The target is an acetyltransferase from the bacterium Nonlabens, and the sequence shown may be only one domain of it.

Target sequence: MKRKDLEQQYKELGNQLPMQYPDLNFKNHCYWRIALDQAVGDQWNRHISSPAYKNLSDQQLEDVVSHLKSYQQDEKLLDQHNRDSLKWRGKL

Starting binder, a nanobody, with both chains numbered sequentially from their first residue: DVQLVESGGGLVQPGGSLRLSCAASGRDPSLKVSGWFRQAPGKEREFVVAISTKGNTNDAVSLEGRFTISRDNAKNTVYLQINSLRPEDTAVYYCASARRFTFSGGKPLISSGYWGQGTLVTVSS

Folding the sequences together gives this model.
Amino acid sequence: MKRKDLEQQYKELGNQLPMQYPDLNFKNHCYWRIALDQAVGDQWNRHISSPAYKNLSDQQLEDVVSHLKSYQQDEKLLDQHNRDSLKWRGKL
Amino acid sequence: DVQLVESGGGLVQPGGSLRLSCAASGRDPSLKVSGWFRQAPGKEREFVVAISTKGNTNDAVSLEGRFTISRDNAKNTVYLQINSLRPEDTAVYYCASARRFTFSGGKPLISSGYWGQGTLVTVSS
Repeated sequence: MKRKDLEQQYKELGNQLPMQYPDLNFKNHCYWRIALDQAVGDQWNRHISSPAYKNLSDQQLEDVVSHLKSYQQDEKLLDQHNRDSLKWRGKL
Repeated sequence: DVQLVESGGGLVQPGGSLRLSCAASGRDPSLKVSGWFRQAPGKEREFVVAISTKGNTNDAVSLEGRFTISRDNAKNTVYLQINSLRPEDTAVYYCASARRFTFSGGKPLISSGYWGQGTLVTVSS
């Protein structure tokens, strides 16, 4: 899959997830944060320059898109990855 | 039950603008997402844009930001502002509301939701 196609999916998935889980009150950037943190195993902005989708390696971007896709099918996984993100950020 | 009624369609020239309205009669507190779809002659219905009750928005990337959704909760009405109209925007525009929009292969799937009857937008060439 070409880099441009992955970046487009990244943007689309982050914008779609709030419409699937409106009761969570998460904005698009919340889903991007959750997937990015999972892909790097820490607060992503310690490792990646903003904007993330332009500065990830191709493999990292594939991993982030894969996480976002899994959240469309698995709300429990989304919840766990959000908890991981919050732990890494000292907010749990 | 909820009934959705679209209005604001009509004939416009290329480069023009239109504002579509979707008024909801009745209330269903389970409805958390509203959106706009369109269907051109001979084509499948396609997703245009959506908004949640929390104000989050989503639009189809191919529309280049020309379509803006907004909500007036006091009037129980959702709006679609269409700018820089092109002949390919000619379609029947439908409003929908649901508990959630799920997406498979980038296409929304709406179950247990409501649809309006549509309003025609014609962009002259």

Every structure and every outcome below is computed by a structure prediction model; no assay has measured any of this binding.

What happens if two residues of the binder's CDR3 loop change together, R99N and F103L? In the starting design, the binder's Arg99 only grazes the target's Pro22, while its Phe103 lies against the target's Gln16 and Met19. With both edits in place the nanobody is a poorer predicted binder, so neither is kept. Asn99 still just brushes Pro22, and Leu103 holds Gln16 but loses Met19. In CDR2, Asn56 gives up its hydrogen bond to the backbone of Phe26 and its contact with Lys27, and Asn58 lets go of Met19. A likely reason is that leucine, smaller than phenylalanine and without its ring, covers less of the target, though the round can't separate the two edits.

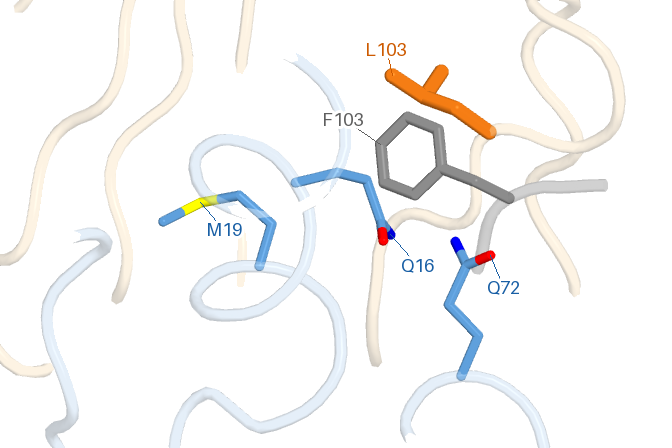
F103L in close-up, with the old side chain in gray, the new one in orange and the target's Gln16, Met19 and Gln72 in blue. These views use one predicted model apiece and draw its polar contacts as dashes; the text goes by what most predictions agree on, which may be fewer bonds.

Can the middle of CDR2 take a bulkier nonpolar residue? This round makes A50I and I51L. The binder's Ala50 sits on the target's Met19, and its neighbor Ile51 scarcely reaches the same residue. The variant is expected to bind about as strongly as the working design, which stays unchanged. Ile50 still rests on Met19, and Leu51 still comes only to its edge. Phe101 picks up a contact with Met19, but Asn56 loses both its hydrogen bond to the Phe26 backbone and its touch on Lys27, and Asn58 loses Asn15. Gains and losses may simply offset each other here.

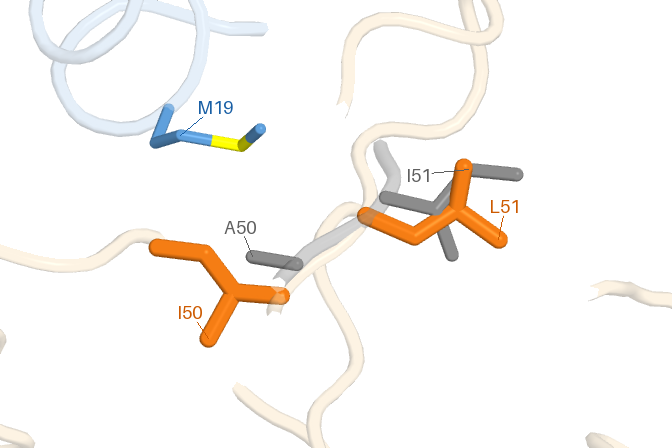
A50I and I51L in close-up beside the target's Met19.

What if a long charged side chain in CDR2 becomes a short polar one, K54N, while CDR3 takes T102V? The binder's Lys54 lies along the target's Asn25, and its Thr102 packs against Gln20. This pair is a better predicted binder, and both edits are carried forward. The side chain of Asn54 now hydrogen-bonds to the backbone of Phe26, and its own backbone forms another hydrogen bond to Lys27. Val102 stays against Gln20 as threonine did. Asparagine's short polar group probably suits this loop of the target, but since the edits arrive together, the share owed to each is unknown.

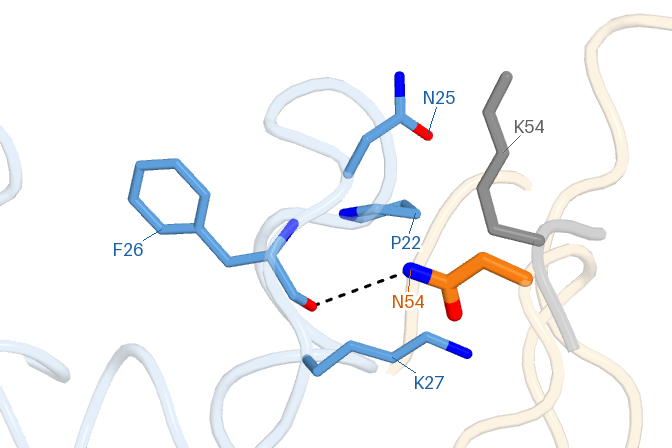
K54N in close-up, with the target's Pro22, Asn25, Phe26 and Lys27.

Do the two phenylalanines of CDR3 need their rings? F101L and F103M replace both with flexible nonpolar side chains. The binder's Phe101 pairs backbone to backbone with the target's Met19 and Gln20, and Phe103 covers Gln16 and Met19. The result is expected to be a weaker binder, and the working design keeps both rings. Leu101 retains the backbone bond with Met19, packs on that residue too, and makes a backbone hydrogen bond to Gln16, but its link to Gln20 is gone. Met103 touches Gln16 and Gln72 and no longer Met19. Nearby, Val33 loses Pro22 and Val102 loses Gln20. Losing aromatic surface may be part of the cost.

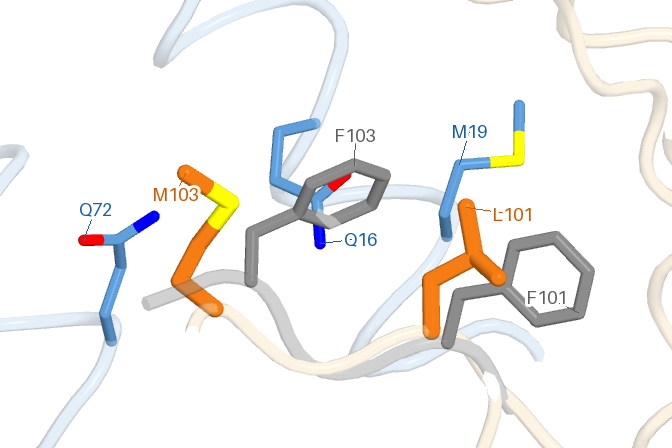
F101L and F103M in close-up, with the target's Gln16, Met19 and Gln72.

Could positive charge help at the center of CDR2? The edits are A50R and S52K. Before them, the binder's Ala50 barely meets the target's Met19, while Ser52 packs against it. The predicted binding turns out far poorer, and both edits are dropped. The model no longer settles on a reliable placement for the nanobody, so there are no new contacts to read. A plausible cause is that two long, charged side chains are pushed toward the nonpolar Met19, where charge finds little to reward it.

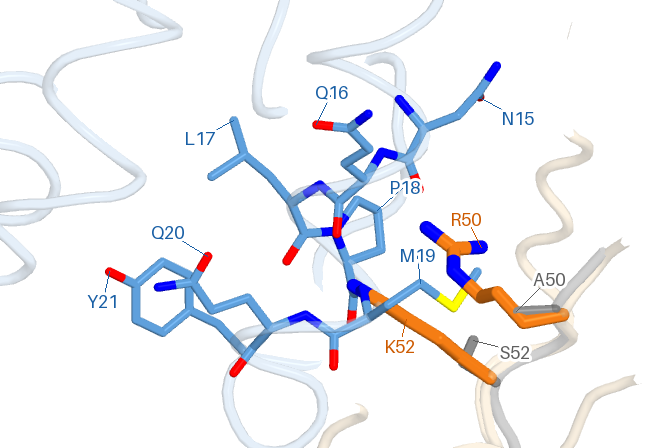
A50R and S52K laid onto the earlier design's pose, with the target's Asn15, Gln16, Leu17, Pro18, Met19, Gln20 and Tyr21.

What follows from making CDR1 more polar and CDR2 more aromatic, with V33S and N56Y? The binder's Val33 packs on the target's Met19 and Pro22. Its Asn56 touches Pro18 and Lys27 and hydrogen-bonds to the backbone of Phe26. Together the edits give a much weaker expected binder, and the working design stands. Ser33 hardly reaches Met19 and misses Pro22. Tyr56 holds Pro18 and Lys27, adds Asn28, and moves its hydrogen bond to the backbone of Asn28. Asn54 loses its backbone bond to Lys27, while Phe101 and Val102 both lose Gln20. Serine's smaller, more polar side chain probably serves this nonpolar patch less well than valine, though tyrosine may share the blame.

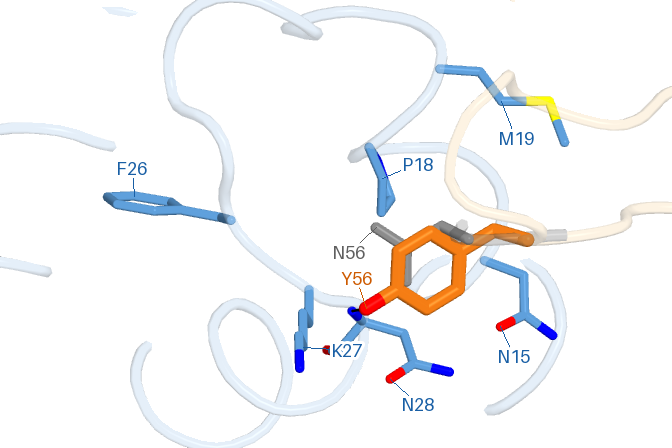
N56Y in close-up, with the target's Asn15, Pro18, Met19, Phe26, Lys27 and Asn28.

Do two modest changes in CDR2 matter, S52T and N56S? The binder's Ser52 rests on the target's Met19, and Asn56 holds Pro18, Lys27 and the backbone of Phe26. This version is a better predicted binder, and Thr52 and Ser56 join the working design. Thr52 still packs on Met19. Ser56 keeps only Pro18, giving up Lys27 and the hydrogen bond, while the backbone of Phe103 gains a hydrogen bond to Gln72. Threonine's extra methyl group may cover Met19 a little better. The contacts lost at position 56 would not by themselves suggest an improvement, so the listed contacts explain this result only in part.

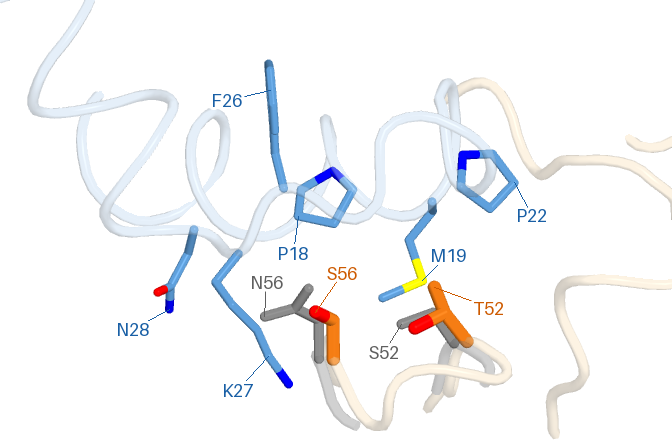
N56S and S52T in close-up, with the target's Pro18, Met19, Pro22, Phe26, Lys27 and Asn28.

Can CDR2 gain from new charged contacts, through S56R and N58K? The binder's Ser56 sits on the target's Pro18, and Asn58 packs against Asn15 and Met19. The answer is a far poorer predicted binder, so both residues stay as they were. Yet the new side chains are busy: Arg56 touches Pro18 and Lys27 and hydrogen-bonds to Asn25, while Lys58 forms a salt bridge with Glu12 and packs on Asn15, Gln16 and Met19. Thr52 also gains Pro22, and Asn54 gains Asn25 but loses its backbone bond to Lys27. Val61 lets go of Gln8. Arg56 sits close to Lys27, and repulsion between those like charges is one likely cost.

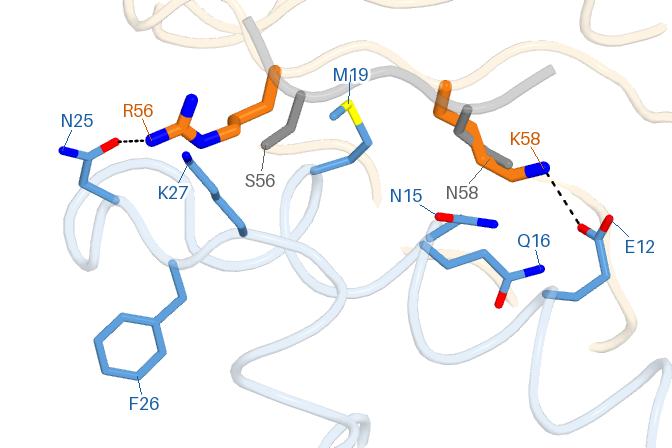
S56R and N58K in close-up, with the target's Glu12, Asn15, Gln16, Met19, Asn25, Phe26 and Lys27.

What if a salt bridge is given up in CDR1 while CDR2 gains an aromatic residue, K32P with N58Y? The binder's Lys32 packs on the target's Pro22 and pairs with Asp23, and Asn58 touches Asn15 and Met19. The pair is expected to be a stronger binder, and both edits are carried forward. Pro32 keeps Pro22 without the salt bridge. Tyr58 hydrogen-bonds to Glu12 and Gln16 and spreads over both of them, along with Asn15 and Met19. Around it, Ala50 gains Met19, Asn54 regains the Phe26 backbone and Ser104 reaches Gln72, although Phe103 loses its backbone bond to Gln72. Tyrosine's mix of ring and hydroxyl seems to suit this partly polar, partly nonpolar surface.

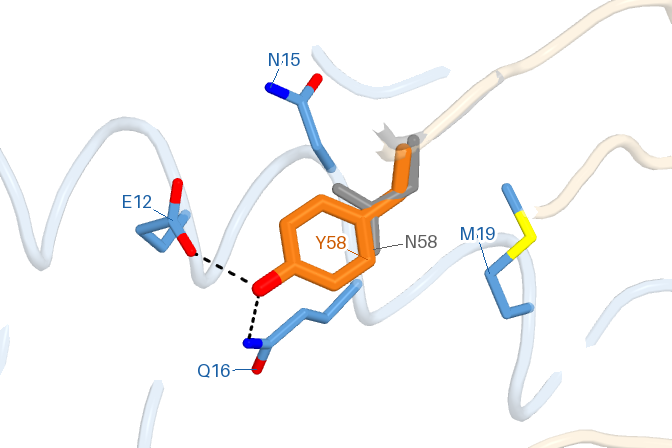
N58Y in close-up, with the target's Glu12, Asn15, Gln16 and Met19.

Are the two rings at positions 58 and 103 replaceable by a small polar residue? Y58T and F103T test both. The binder's Tyr58 bonds to the target's Glu12 and Gln16 and also packs on Asn15 and Met19; Phe103 lies on Gln16 and Met19. With threonine at both places, predicted binding is poorer, and the rings remain. Thr58 still touches Asn15, Gln16 and Met19 but loses Glu12 and its hydrogen bonds. Thr103 moves to Gln72, packing and hydrogen-bonding there. Thr52 gains Pro18 and Pro108 gains Gln16, whereas Phe101 and Val102 lose Gln20 and Ser104 loses Gln72. The smaller side chains probably cover too little surface.

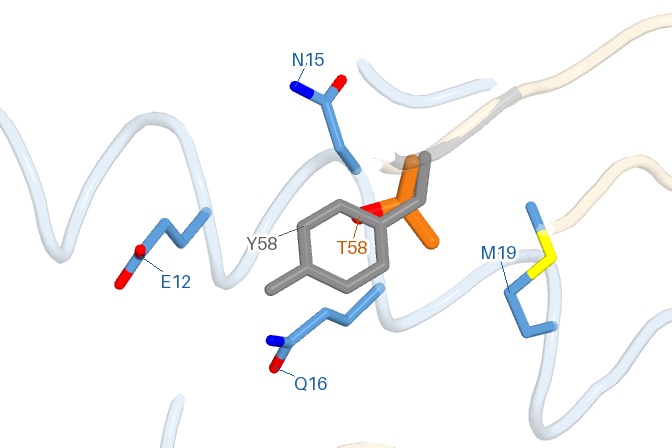
Y58T in close-up, with the target's Glu12, Asn15, Gln16 and Met19.

Does position 58 need its hydroxyl, or is nonpolar bulk enough? The round pairs Y58L with S56N. The binder's Ser56 touches only the target's Pro18, while Tyr58 has the broad contacts just described. The variant is a far poorer predicted binder and is set aside. Asn56 looks well connected, touching Pro18 and Lys27 and hydrogen-bonding to the backbones of Phe26 and Asn28. Leu58 keeps Asn15, Gln16 and Met19 but loses Glu12 and every hydrogen bond. Asn54 loses its bond to the Phe26 backbone, and Ser104 loses both Gln72 and Gln73. Leucine's side chain cannot hydrogen-bond, which likely hurts beside Glu12 and Gln16.

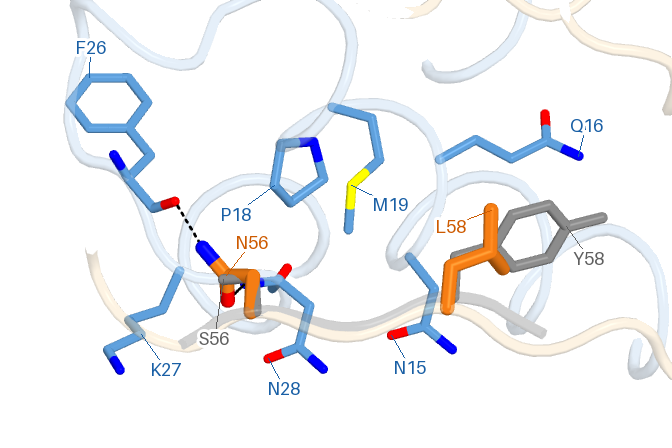
Y58L and S56N in close-up, with the target's Asn15, Gln16, Pro18, Met19, Phe26, Lys27 and Asn28.

How does the same S56N edit fare beside a larger ring in CDR3, F103W? Here the binder's Ser56 again starts on the target's Pro18, and Phe103 on Gln16 and Met19. Again the expected binding is much weaker, and the working design is untouched. Asn56 makes the same new contacts as in the previous round. Trp103 holds Gln16 but not Met19, and Tyr58 loses Met19 and its hydrogen bond to Glu12. Asn54 once more loses the Phe26 backbone as Asn56 bonds to it, so the new hydrogen bond may be partly an exchange rather than a gain.

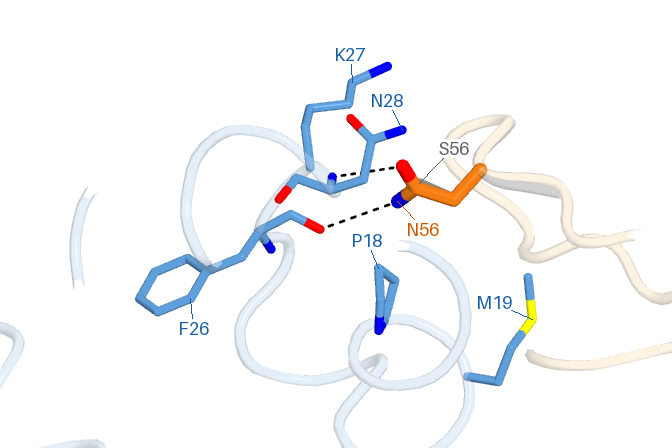
S56N in close-up, with the target's Pro18, Met19, Phe26, Lys27 and Asn28.

What do opposite charges do in CDR2, with T52D and Y58R? The binder's Thr52 packs on the target's Met19, and Tyr58 covers Glu12, Asn15, Gln16 and Met19 while bonding to the first and third of these. Predicted binding collapses to far below that of the working design, which is kept. No dependable pose emerges, so contacts cannot say how the new residues behave. An acidic side chain facing nonpolar Met19 is a likely problem, and the loss of tyrosine's ring may be another.

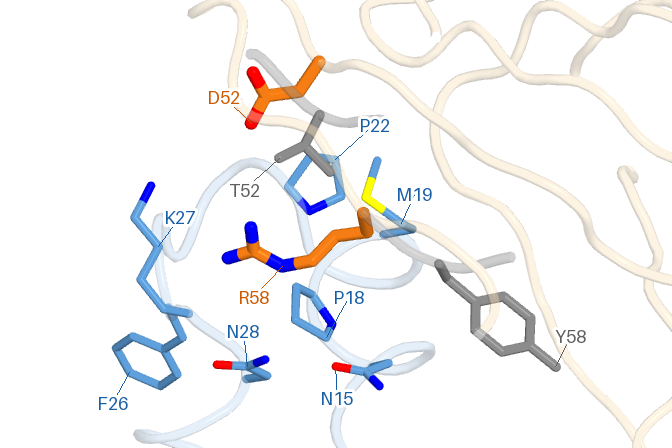
Y58R and T52D in close-up, with the target's Asn15, Pro18, Met19, Pro22, Phe26, Lys27 and Asn28.

Would branched side chains serve better at the tip of CDR3, using F103I and S104T? The binder's Phe103 covers the target's Gln16 and Met19, while Ser104 packs on Gln72 and hydrogen-bonds to Gln73. This variant is expected to be a weaker binder, so phenylalanine and serine stay. Ile103 touches Gln16, Gln20 and Gln72 but not Met19, and Thr104 has no lasting contact with the target. Arg100 gains Pro22 and the backbone of Gly106 bonds to Gln16, but Val33 loses Met19, and Phe101 and Val102 lose Gln20. Isoleucine's lack of an aromatic ring may matter.

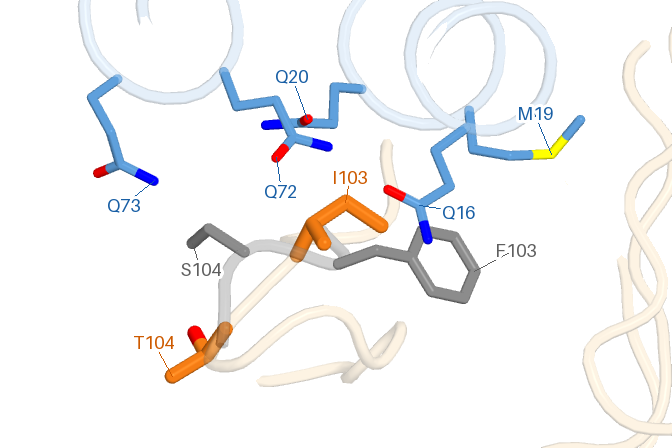
F103I and S104T in close-up, with the target's Gln16, Met19, Gln20, Gln72 and Gln73.

Can position 56 do without a side chain altogether? S56G is tried with F101L. The binder's Ser56 sits on the target's Pro18, and Phe101 pairs through its backbone with Met19 and Gln20. The combination is a poorer predicted binder and is not adopted. Gly56 loses Pro18 and only skims Met19. Leu101 keeps its backbone bond to Met19 and packs there, but loses Gln20. Arg100 compensates somewhat, bonding to the Gln20 backbone and touching Pro22, yet Val33 and Ala50 lose Met19 and Asn54 loses the Phe26 backbone. Glycine has no side chain to cover Pro18, a probable part of the loss.

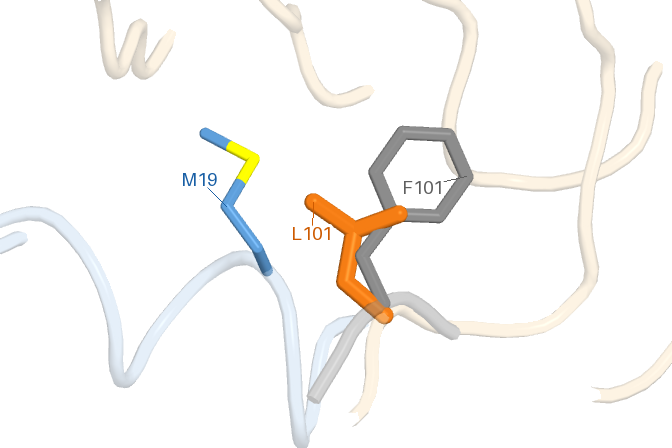
F101L in close-up beside the target's Met19.

If a positive charge at position 56 sits badly near Lys27, does a negative one sit well? The edits are S56D and I51L. The binder's Ser56 contacts the target's Pro18, and Ile51 just grazes Met19. Predicted binding is far poorer, and the working design goes on unchanged. Asp56 does form a salt bridge with Lys27, but it leaves Pro18, and Leu51 has no steady contact. Phe47 gains Met19 and Tyr58 gains Pro18 and Asn28, while Thr52 loses Met19, Asn54 loses the Phe26 backbone and Tyr58 loses its bond to Glu12. The attraction to Lys27 probably doesn't repay this disturbance.

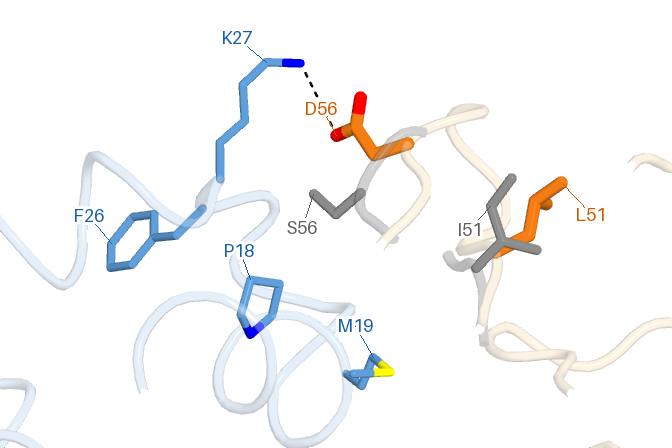
S56D and I51L in close-up, with the target's Pro18, Met19, Phe26 and Lys27.

What does a hydroxyl on the CDR3 ring do, when F103Y is joined by D59V in CDR2? The binder's Phe103 packs on the target's Gln16 and Met19; Asp59 has no steady contact. The outcome is level: the variant is expected to bind about as well as the working design, and it is not carried forward. Val59 stays clear of the target. Tyr103 hydrogen-bonds to the Gln16 backbone and touches Gln16, Gln20 and Gln72, but leaves Met19. Arg100 gains Pro22 and Phe101 gains Met19, while Asn54 loses the Phe26 backbone and Phe101 and Val102 lose Gln20. Keeping an aromatic ring may be why position 103 accepts this edit.

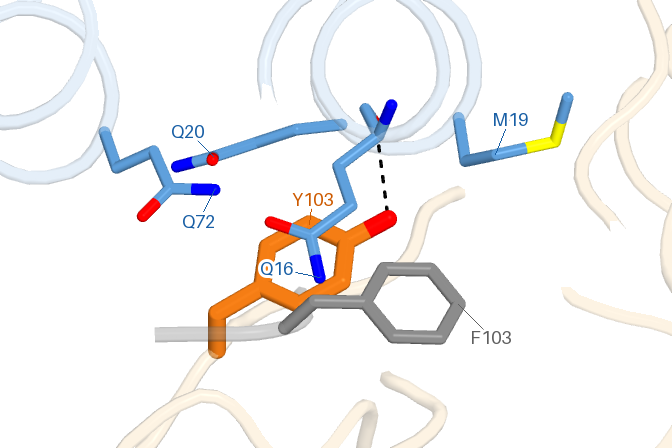
F103Y in close-up, with the target's Gln16, Met19, Gln20 and Gln72.

Could methionine stand in for tyrosine at position 58, with tryptophan at 103? The edits are Y58M and F103W. The binder's Tyr58 bonds to the target's Glu12 and Gln16 and packs on both, plus Asn15 and Met19; Phe103 covers Gln16 and Met19. The change makes a poorer predicted binder, and both original rings are retained. Met58 keeps only Asn15 and Gln16. Trp103 this time holds both Gln16 and Met19, but Ser104 loses Gln72 and Gln73. Methionine offers nonpolar bulk without tyrosine's hydroxyl, which likely leaves the polar neighbors less satisfied.

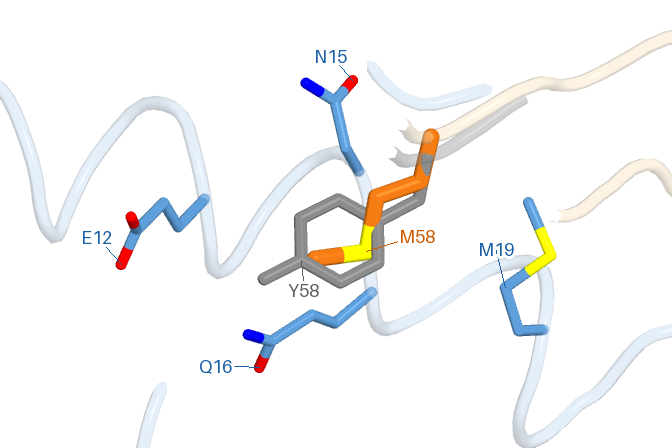
Y58M in close-up, with the target's Glu12, Asn15, Gln16 and Met19.

Do CDR1 and the tip of CDR3 accept other small or polar residues, P32T and S104D? The binder's Pro32 packs on the target's Pro22, and Ser104 touches Gln72 and bonds to Gln73. The pair is expected to be a weaker binder, so proline and serine stay. Thr32 still rests on Pro22, and Asp104 keeps its hydrogen bond to Gln73 but loses Gln72. Farther off, Asn54 loses the Phe26 backbone and Tyr58 its bond to Glu12. Why those distant bonds go is not clear from the contacts, and neither edit can be singled out.

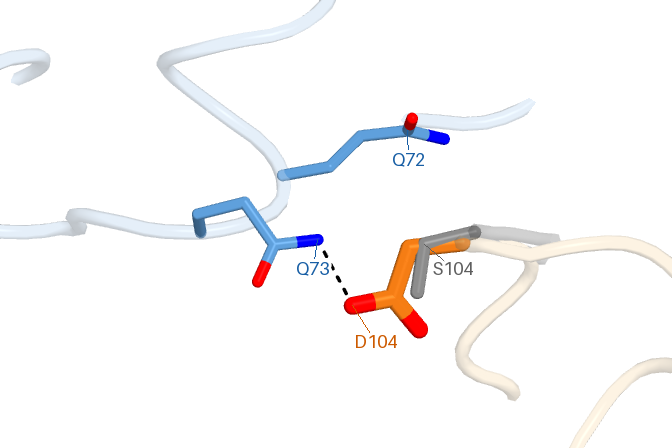
S104D in close-up, with the target's Gln72 and Gln73.

The overall best is therefore the working design as it has stood since K32P and N58Y. It combines K32P, S52T, K54N, N56S, N58Y and T102V, and it is a far better predicted binder than the starting nanobody.

Final binder sequence: DVQLVESGGGLVQPGGSLRLSCAASGRDPSLPVSGWFRQAPGKEREFVVAITTNGSTYDAVSLEGRFTISRDNAKNTVYLQINSLRPEDTAVYYCASARRFVFSGGKPLISSGYWGQGTLVTVSS

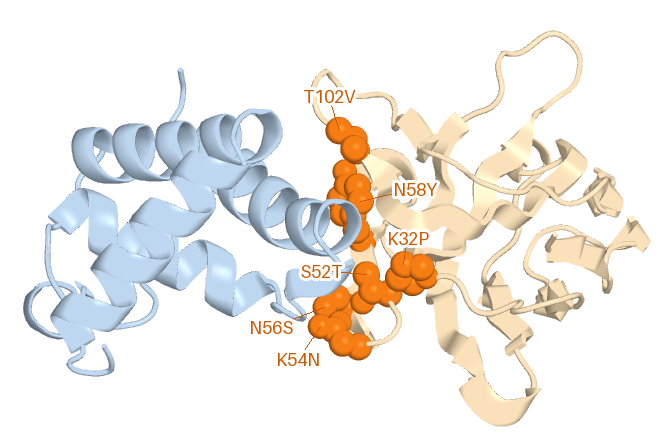
The whole final complex, with the target in pale blue, the binder in pale orange and the side chains that differ from the start as orange spheres.

What does this target want from a binder? The predictions favor a snug, mostly uncharged surface over the target's Pro18, Met19 and Pro22, with polar groups reaching the residues around them. At position 58, they favor tyrosine, which combines a ring with hydrogen bonds to Glu12 and Gln16; threonine, leucine, methionine and arginine all fall short there, though always alongside another edit. Position 103 wants an aromatic ring of moderate size: phenylalanine serves, tyrosine looks equivalent, and the versions with tryptophan or a non-aromatic residue do worse.

Beneath CDR2, Met19 calls for small, uncharged neighbors. Threonine suits position 52, and position 50 takes alanine or isoleucine, while the rounds that bring charge to these places lose any reliable pose. Position 56 favors a small serine on Pro18: glycine, asparagine and either charge all appear in poorer variants. Asparagine at 54 reaches the Phe26 backbone, and valine at 33 and proline at 32 offer nonpolar cover for Pro22. In CDR3, phenylalanine at 101, valine at 102 and serine at 104 hold the Met19, Gln20 and Gln72–Gln73 side, and Arg99 pairs with Asp23 in the final model.

Avoid placing charge against Met19, or positive charge beside Lys27. Be wary, too, of judging an edit by its own new contacts: Lys58, Asn56 and Asp56 all gain attractive ones in variants predicted to bind far less well. Because the edits came in pairs, these preferences are best read as leads to test one at a time.